The binder covers a patch on a PqqD family protein from the Terrabacteria group, made up of an exposed strand, the loops at either end of it and the neighbouring helices. It is a nanobody, and it meets this patch mostly through CDR2. The structures and outcomes below are all model-based predictions, and none has been tested in an experiment.

Target sequence, possibly one domain of the protein: MRVKQGFVMREVAGVGVVIATGEASKAFHGMIKLNDTGQLIWRGLEEDLSVDEIVERMVSTYDVDPETARADVEEFLAKAREANLLDE

Starting nanobody: QVQLVESGGGLVQVGGSLRLSCVVSGSISSKSSMGWYRQAPGKRREMVADIYTMEMEIYAGSVKGRFTISRDNAKKTSYLQMNNVKPEDTGVYYCRLDQGGPYWGQGTQVTVSS

The two are predicted to dock like this:
Amino acid sequence: MRVKQGFVMREVAGVGVVIATGEASKAFHGMIKLNDTGQLIWRGLEEDLSVDEIVERMVSTYDVDPETARADVEEFLAKAREANLLDE
Amino acid sequence: QVQLVESGGGLVQVGGSLRLSCVVSGSISSKSSMGWYRQAPGKRREMVADIYTMEMEIYAGSVKGRFTISRDNAKKTSYLQMNNVKPEDTGVYYCRLDQGGPYWGQGTQVTVSS
């Protein structure tokens, strides 16, 4: 599972700012701001990581239990899907 | 039962700023999302900004770089900071809470004058 082609993320003062270019701009015209956790999940999606792989990164990066991390990733994916950000 | 009450609307000059507040009464889920929507005369209600508790804020293209959403979970409150307002920002602004279904506030009028 990965984000649509054409999204560009840059970090500004610790906040990930995502805008759509190219094909992604046909599906999304807004702006996305991501905190540290959201940036980690987003980078995982850019790399076509599985949910399990993203959860593993979260657990290793943050002092969080795997069930909480999975719930956060799944909710992130649900929101990303609702906003038409994913290439499925 | 859950109720949402918006405040902070009013008259603002072009280029000015306003801060809207939305206070939730009742139970709020740790996994809820909060958002702001607006409706101008003759137009559909549109998303302005949406925030999860942890990771993601989404903004409409028409407000990017000018508006900021935030939330204070201890106060059960979301905020919409509106900077550099334009005439097209005029409308009724509604707070939304999504926790197993959407809850809406009554709306607060924002009018941008030149």

Numbering runs sequentially along each chain, with no antibody scheme. Substitutions are always in the nanobody, and each candidate is built on and compared with the baseline, meaning the best design so far.

The first candidate is E57Q in CDR2. E57 makes a backbone-to-backbone hydrogen bond with target K33 and also packs against it. With this substitution, predicted affinity decreases. Q57 keeps the bond but loses the packing, while binder E55 picks up target G38. The amide gives up a negative charge beside a lysine, but these small changes don't establish a cause.

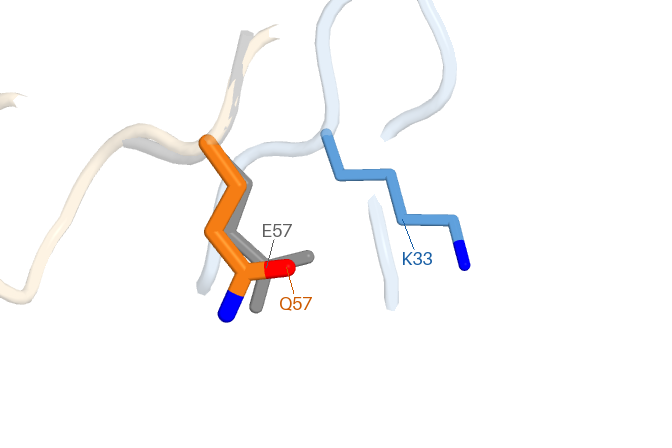
E57Q beside target K33, with the old side chain gray, the new one orange and the target blue. Throughout, dashed lines are the polar contacts of just the one model drawn; the text follows the consensus of the predictions, so the two can differ.

Next come E55D and M56W, both in CDR2. E55 pairs its backbone with target N35 and touches N35 and T37, while M56 nestles among target I32, L34, F76 and K79. Once both are made, the modelled interaction is badly undermined. Yet D55 adds a hydrogen bond to N35, though it no longer packs there or on T37, and W56 extends to target A80 and L85. The indole may be too bulky, or aspartate may be a poor fit.

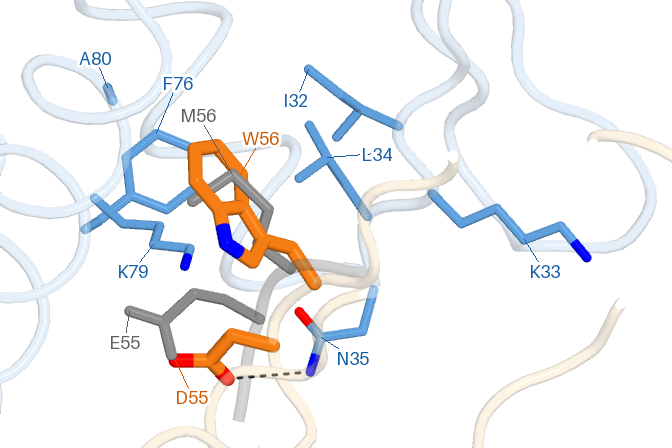
M56W and E55D with target I32, K33, L34, N35, F76, K79 and A80.

Further along CDR2, I58L is paired with Y59M. I58 rests on target F28, and Y59 bonds to the backbone of target M31 while lying against M31 and K33. Set against the baseline for predicted binding, the advantage goes to the baseline by a wide margin. L58 adds target I32, and M59 keeps its M31 contacts but loses K33. Methionine may lack the flat surface needed to cover that lysine, although the leucine could also be responsible.

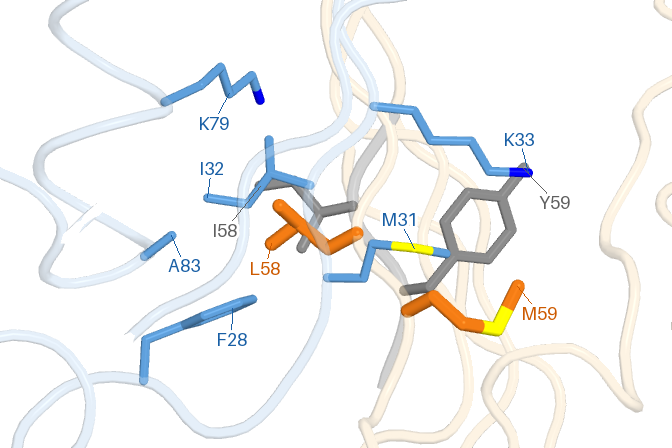
I58L and Y59M with target F28, M31, I32, K33, K79 and A83.

D50S and M54P are also in CDR2. D50 only grazes target K79, and the M54 backbone hydrogen-bonds to target N35. With this pair, affinity is expected to increase, so it becomes the baseline. S50 has no lasting contact and P54 keeps the bond. Binder Y52, T53 and E55 gain packing on target A83, K79 and G38 respectively, while E57 loses its packing on target K33. Proline may steady the turn, but its contribution can't be separated from the serine's.

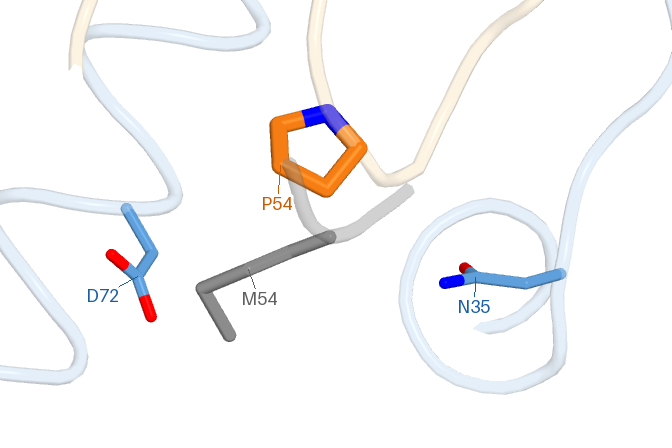
M54P near target N35 and D72.

The next candidate combines K31H in CDR1 with E57D. K31 brushes target E75 and K79, and E57 holds its backbone bond to target K33. After both substitutions, the predicted interaction is much as before, and the baseline stays. H31 packs on E75, D57 keeps the bond, and binder G61 gains a backbone bond with target H29. Shortening residue 57 may matter little because its bond uses only main-chain atoms.

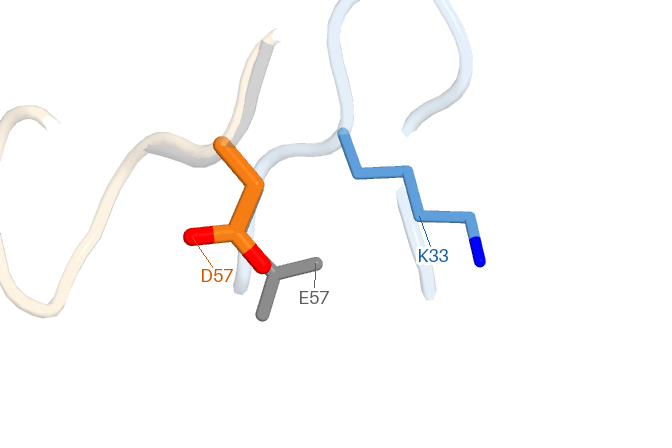
E57D beside target K33.

E55D returns, now with E57R. Here E55 bonds to target N35 and packs on N35, T37, G38 and F76, close to the like-charged D72, while E57 bonds to target K33. In modelled binding, the baseline has a large advantage. Both backbone bonds survive, but D55 falls short of G38 and F76, and binder M56 loses target I32. Arginine beside K33 may be electrostatically unfavourable. Aspartate at 55 is also suspect, having now appeared in two steep declines, though never alone.

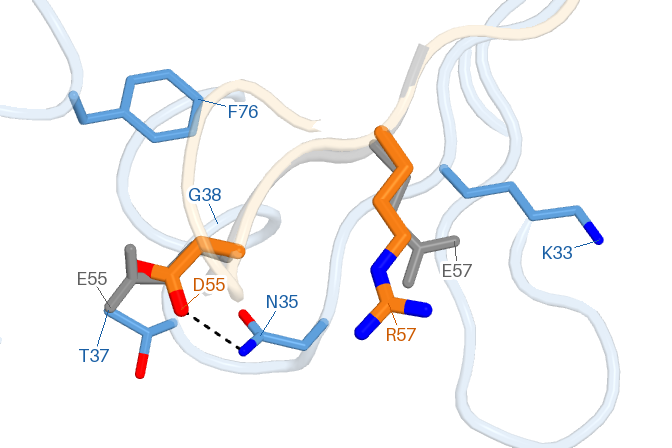
E55D and E57R with target K33, N35, T37, G38 and F76.

Y52P in CDR2 comes with P102T in CDR3. Y52 leans on target K79 and A83, whereas P102 has no regular contact. With these in place, predicted affinity rises, and both are carried forward. P52 touches only K79, T102 stays clear of the target, and binder M56 and I58 lose target K79 and I32 respectively. The contacts don't explain the gain, which might come from the conformation of either loop.

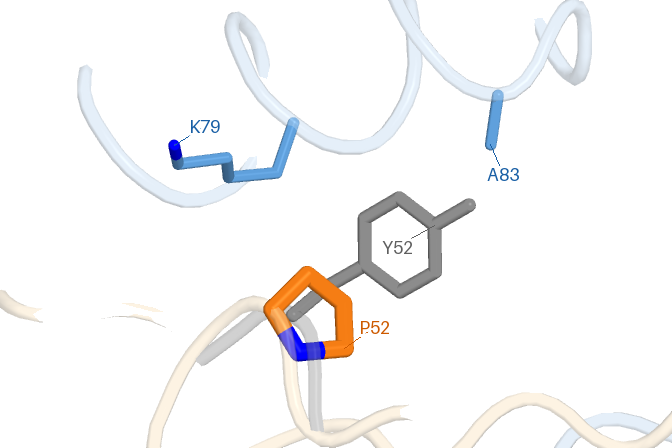
Y52P with target K79 and A83.

T53V and M56F follow. T53 in CDR2 touches target E75 and K79, and M56 sits against target I32, L34 and F76. Once these are made, the computed interaction is weakened. V53 adds F76, and F56 adds K79 and A80. As with tryptophan, a ring at 56 touches more in a design that fares worse, suggesting that flexible methionine fits better. Losing the threonine hydroxyl beside charged residues could also matter.

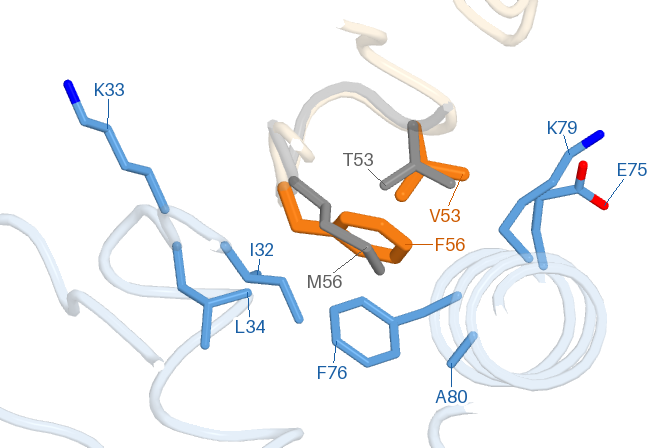
M56F and T53V with target I32, K33, L34, E75, F76, K79 and A80.

E55S and E57I replace both CDR2 glutamates. E55 has its contacts around target N35, and E57 both bonds to and packs on target K33 in this baseline. Against the baseline, predicted binding is a tie, so neither is kept. Both backbone bonds remain while the packing disappears. Main-chain pairing may be what counts most here, and removing the charge near target D72 could offset some loss.

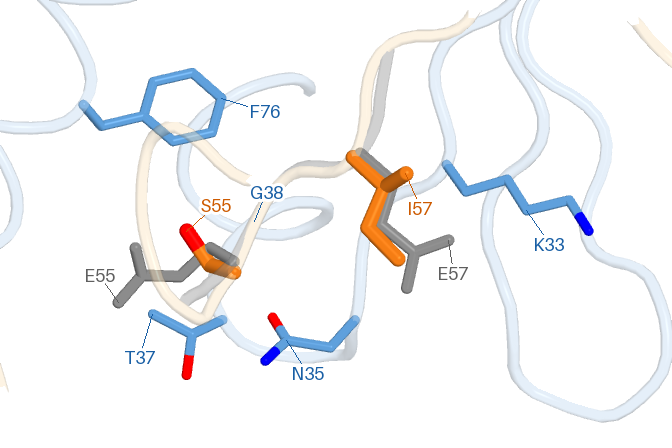
E55S and E57I with target K33, N35, T37, G38 and F76.

Another candidate joins S33N in CDR1 to E55H. S33 hydrogen-bonds to target K79, and E55 lies along target N35, T37, G38 and F76. With these substitutions, affinity is expected to stay put, as does the baseline. N33 loses K79, while H55 keeps the backbone pairing and adds hydrogen bonds to target N35 and D72. Gain and loss may cancel, or both may be minor.

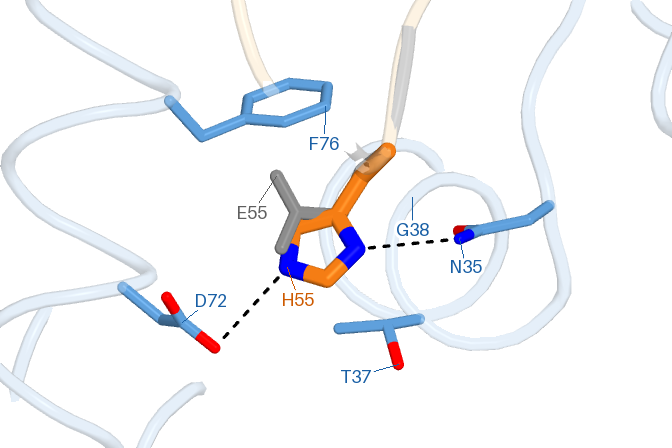
E55H with target N35, T37, G38, D72 and F76.

I28L changes a CDR1 residue that has no consistent target contact. Once it is made, the modelled interaction is preserved, and the baseline is unchanged. L28 makes no steady contact either, so a swap between similar side chains probably goes unnoticed.

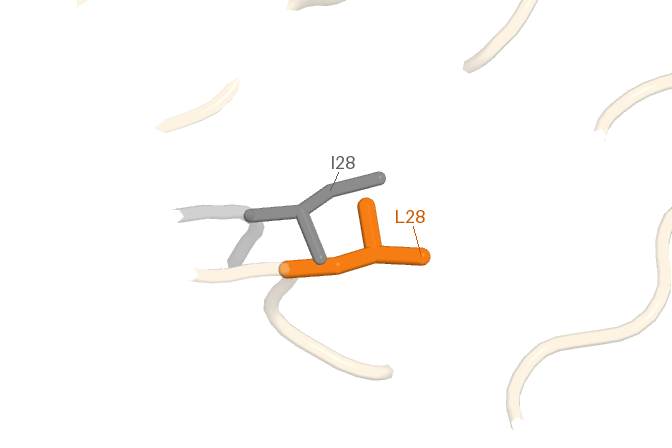
I28L, with no target residue close enough to be drawn.

S33A and E55Y again alter the serine bonded to target K79 and the glutamate paired with target N35. The predicted comparison with the baseline is a draw, and neither is adopted. A33 hardly reaches K79, while Y55 keeps the backbone bond, packs on target N35, T37, D72 and F76, and hydrogen-bonds to D72. Position 55 apparently has room for a ring, though the pair brings no net benefit.

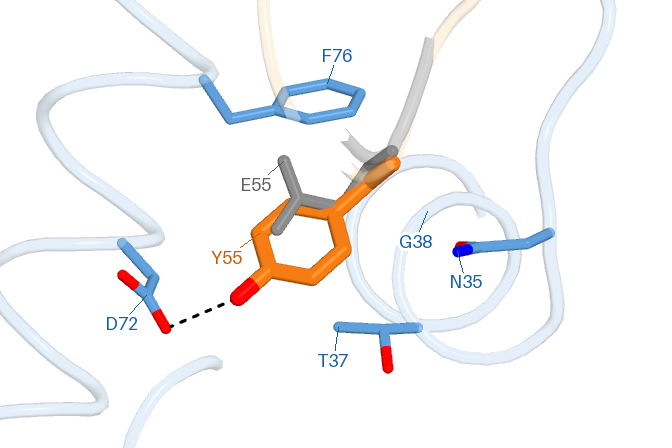
E55Y with target N35, T37, G38, D72 and F76.

K31R is tried alone in CDR1, where the lysine just skims target E75. With this substitution, predicted affinity increases, giving a new baseline. R31 packs on target D72 and forms salt bridges with both D72 and E75. The charge is the same, so the likely benefit is arginine's longer reach and broad guanidinium group, which can span neighbouring carboxylates on the helix.

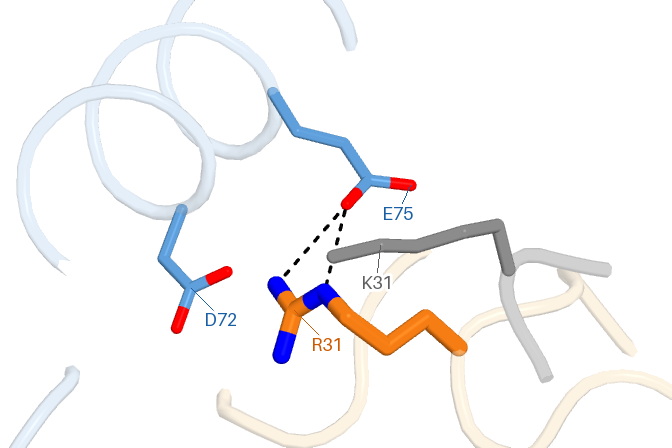
K31R with target D72 and E75.

S33R replaces the serine that hydrogen-bonds to target K79. After this change, the computed interaction is about as strong as before, so the serine stays. R33 forms a salt bridge with target E82 but also packs against the positively charged K79. Repulsion and the lost hydrogen bond plausibly offset the new attraction.

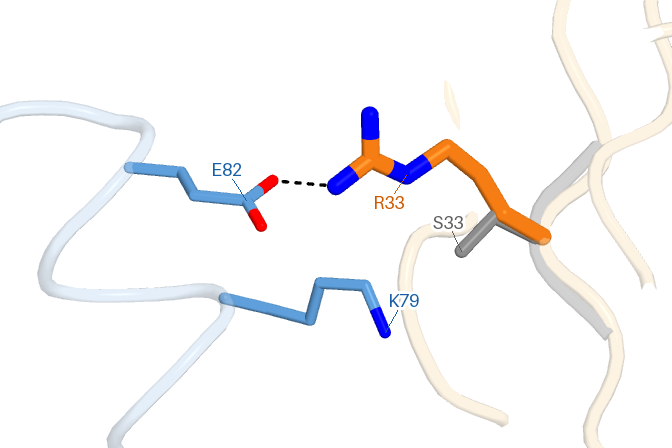
S33R with target K79 and E82.

P54R is combined with Y59H. P54 now makes only glancing contact with target N35, and Y59 covers target M31 and K33. For predicted binding, the baseline comes out ahead. R54 gains a backbone bond to N35 and a salt bridge to target D72, but binder R31 loses its packing on D72. H59 keeps M31 and loses K33, as methionine did. The arginines may compete, the turn may miss its proline, or the smaller ring may cover too little.

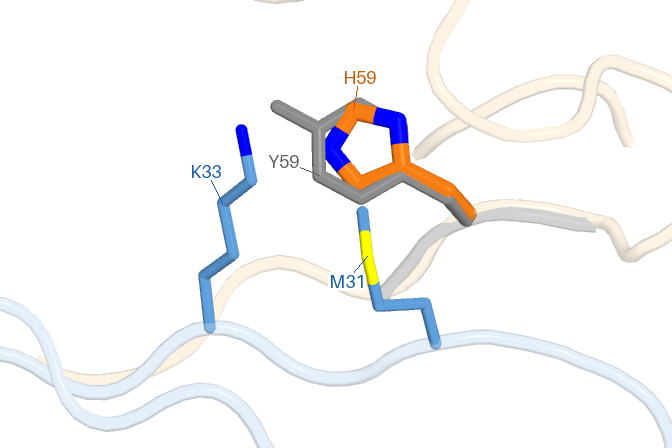
Y59H with target M31 and K33.

P52D arrives with Y59F. P52 packs on target K79, and Y59 on target M31 and K33. With this pair, affinity is expected to fall sharply. F59 keeps the tyrosine's contacts, while D52 sits against K79 and the like-charged target E75. Binder R31 loses its E75 salt bridge and its packing on target D72, although binder R96 gains a bridge to target E82. Aspartate disturbing the acidic patch is the likelier cause, but the missing hydroxyl can't be excluded.

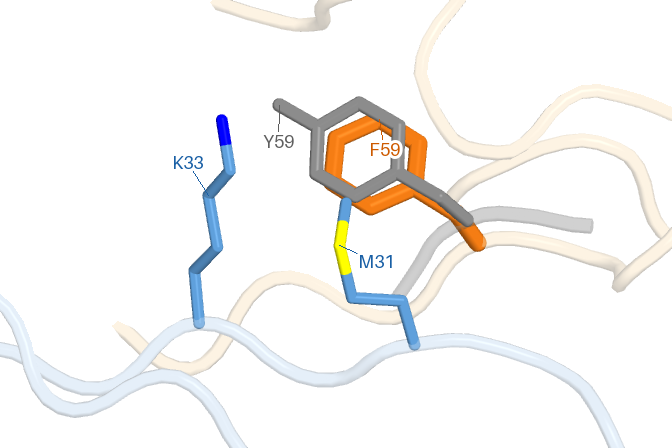
Y59F with target M31 and K33.

The best design overall carries K31R, D50S, Y52P, M54P and P102T. It is predicted to bind far better than the start, and its modelled interface is confident.

Final nanobody: QVQLVESGGGLVQVGGSLRLSCVVSGSISSRSSMGWYRQAPGKRREMVASIPTPEMEIYAGSVKGRFTISRDNAKKTSYLQMNNVKPEDTGVYYCRLDQGGTYWGQGTQVTVSS

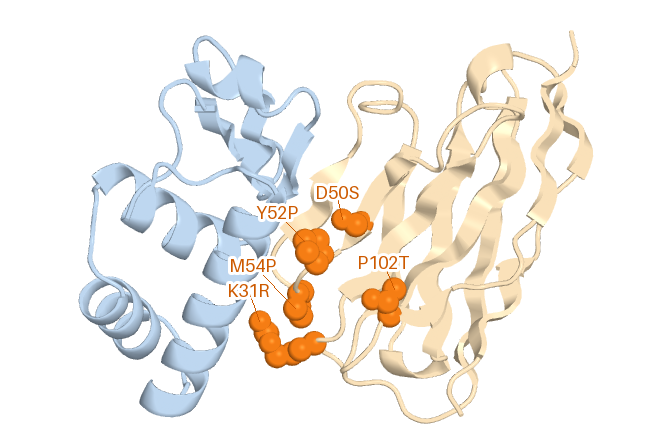
The final complex, with the target pale blue, the binder pale orange and side chains that differ from the start as orange spheres.

For this target, the predictions favor a CDR2 whose backbone at 55, 57 and 59 pairs with target N35, K33 and M31. On that scaffold they favor flexible methionine at 56 against target I32, L34 and F76, isoleucine at 58 on target F28, and tyrosine at 59 across target M31 and K33, although alternatives at these positions were only tried in pairs. Arginine at 31, bridging target D72 and E75, is the one gain traced to a single substitution. Prolines at 52 and 54 each belong to a favored pair, while 33 and 55 accept varied side chains.

The predictions argue against glutamine at 57 and, less certainly, against rings at 56, aspartate at 52 or 55, and arginine at 54 or 57. Extra contacts alone are a poor guide here, since several candidates gain them with no improvement in predicted binding.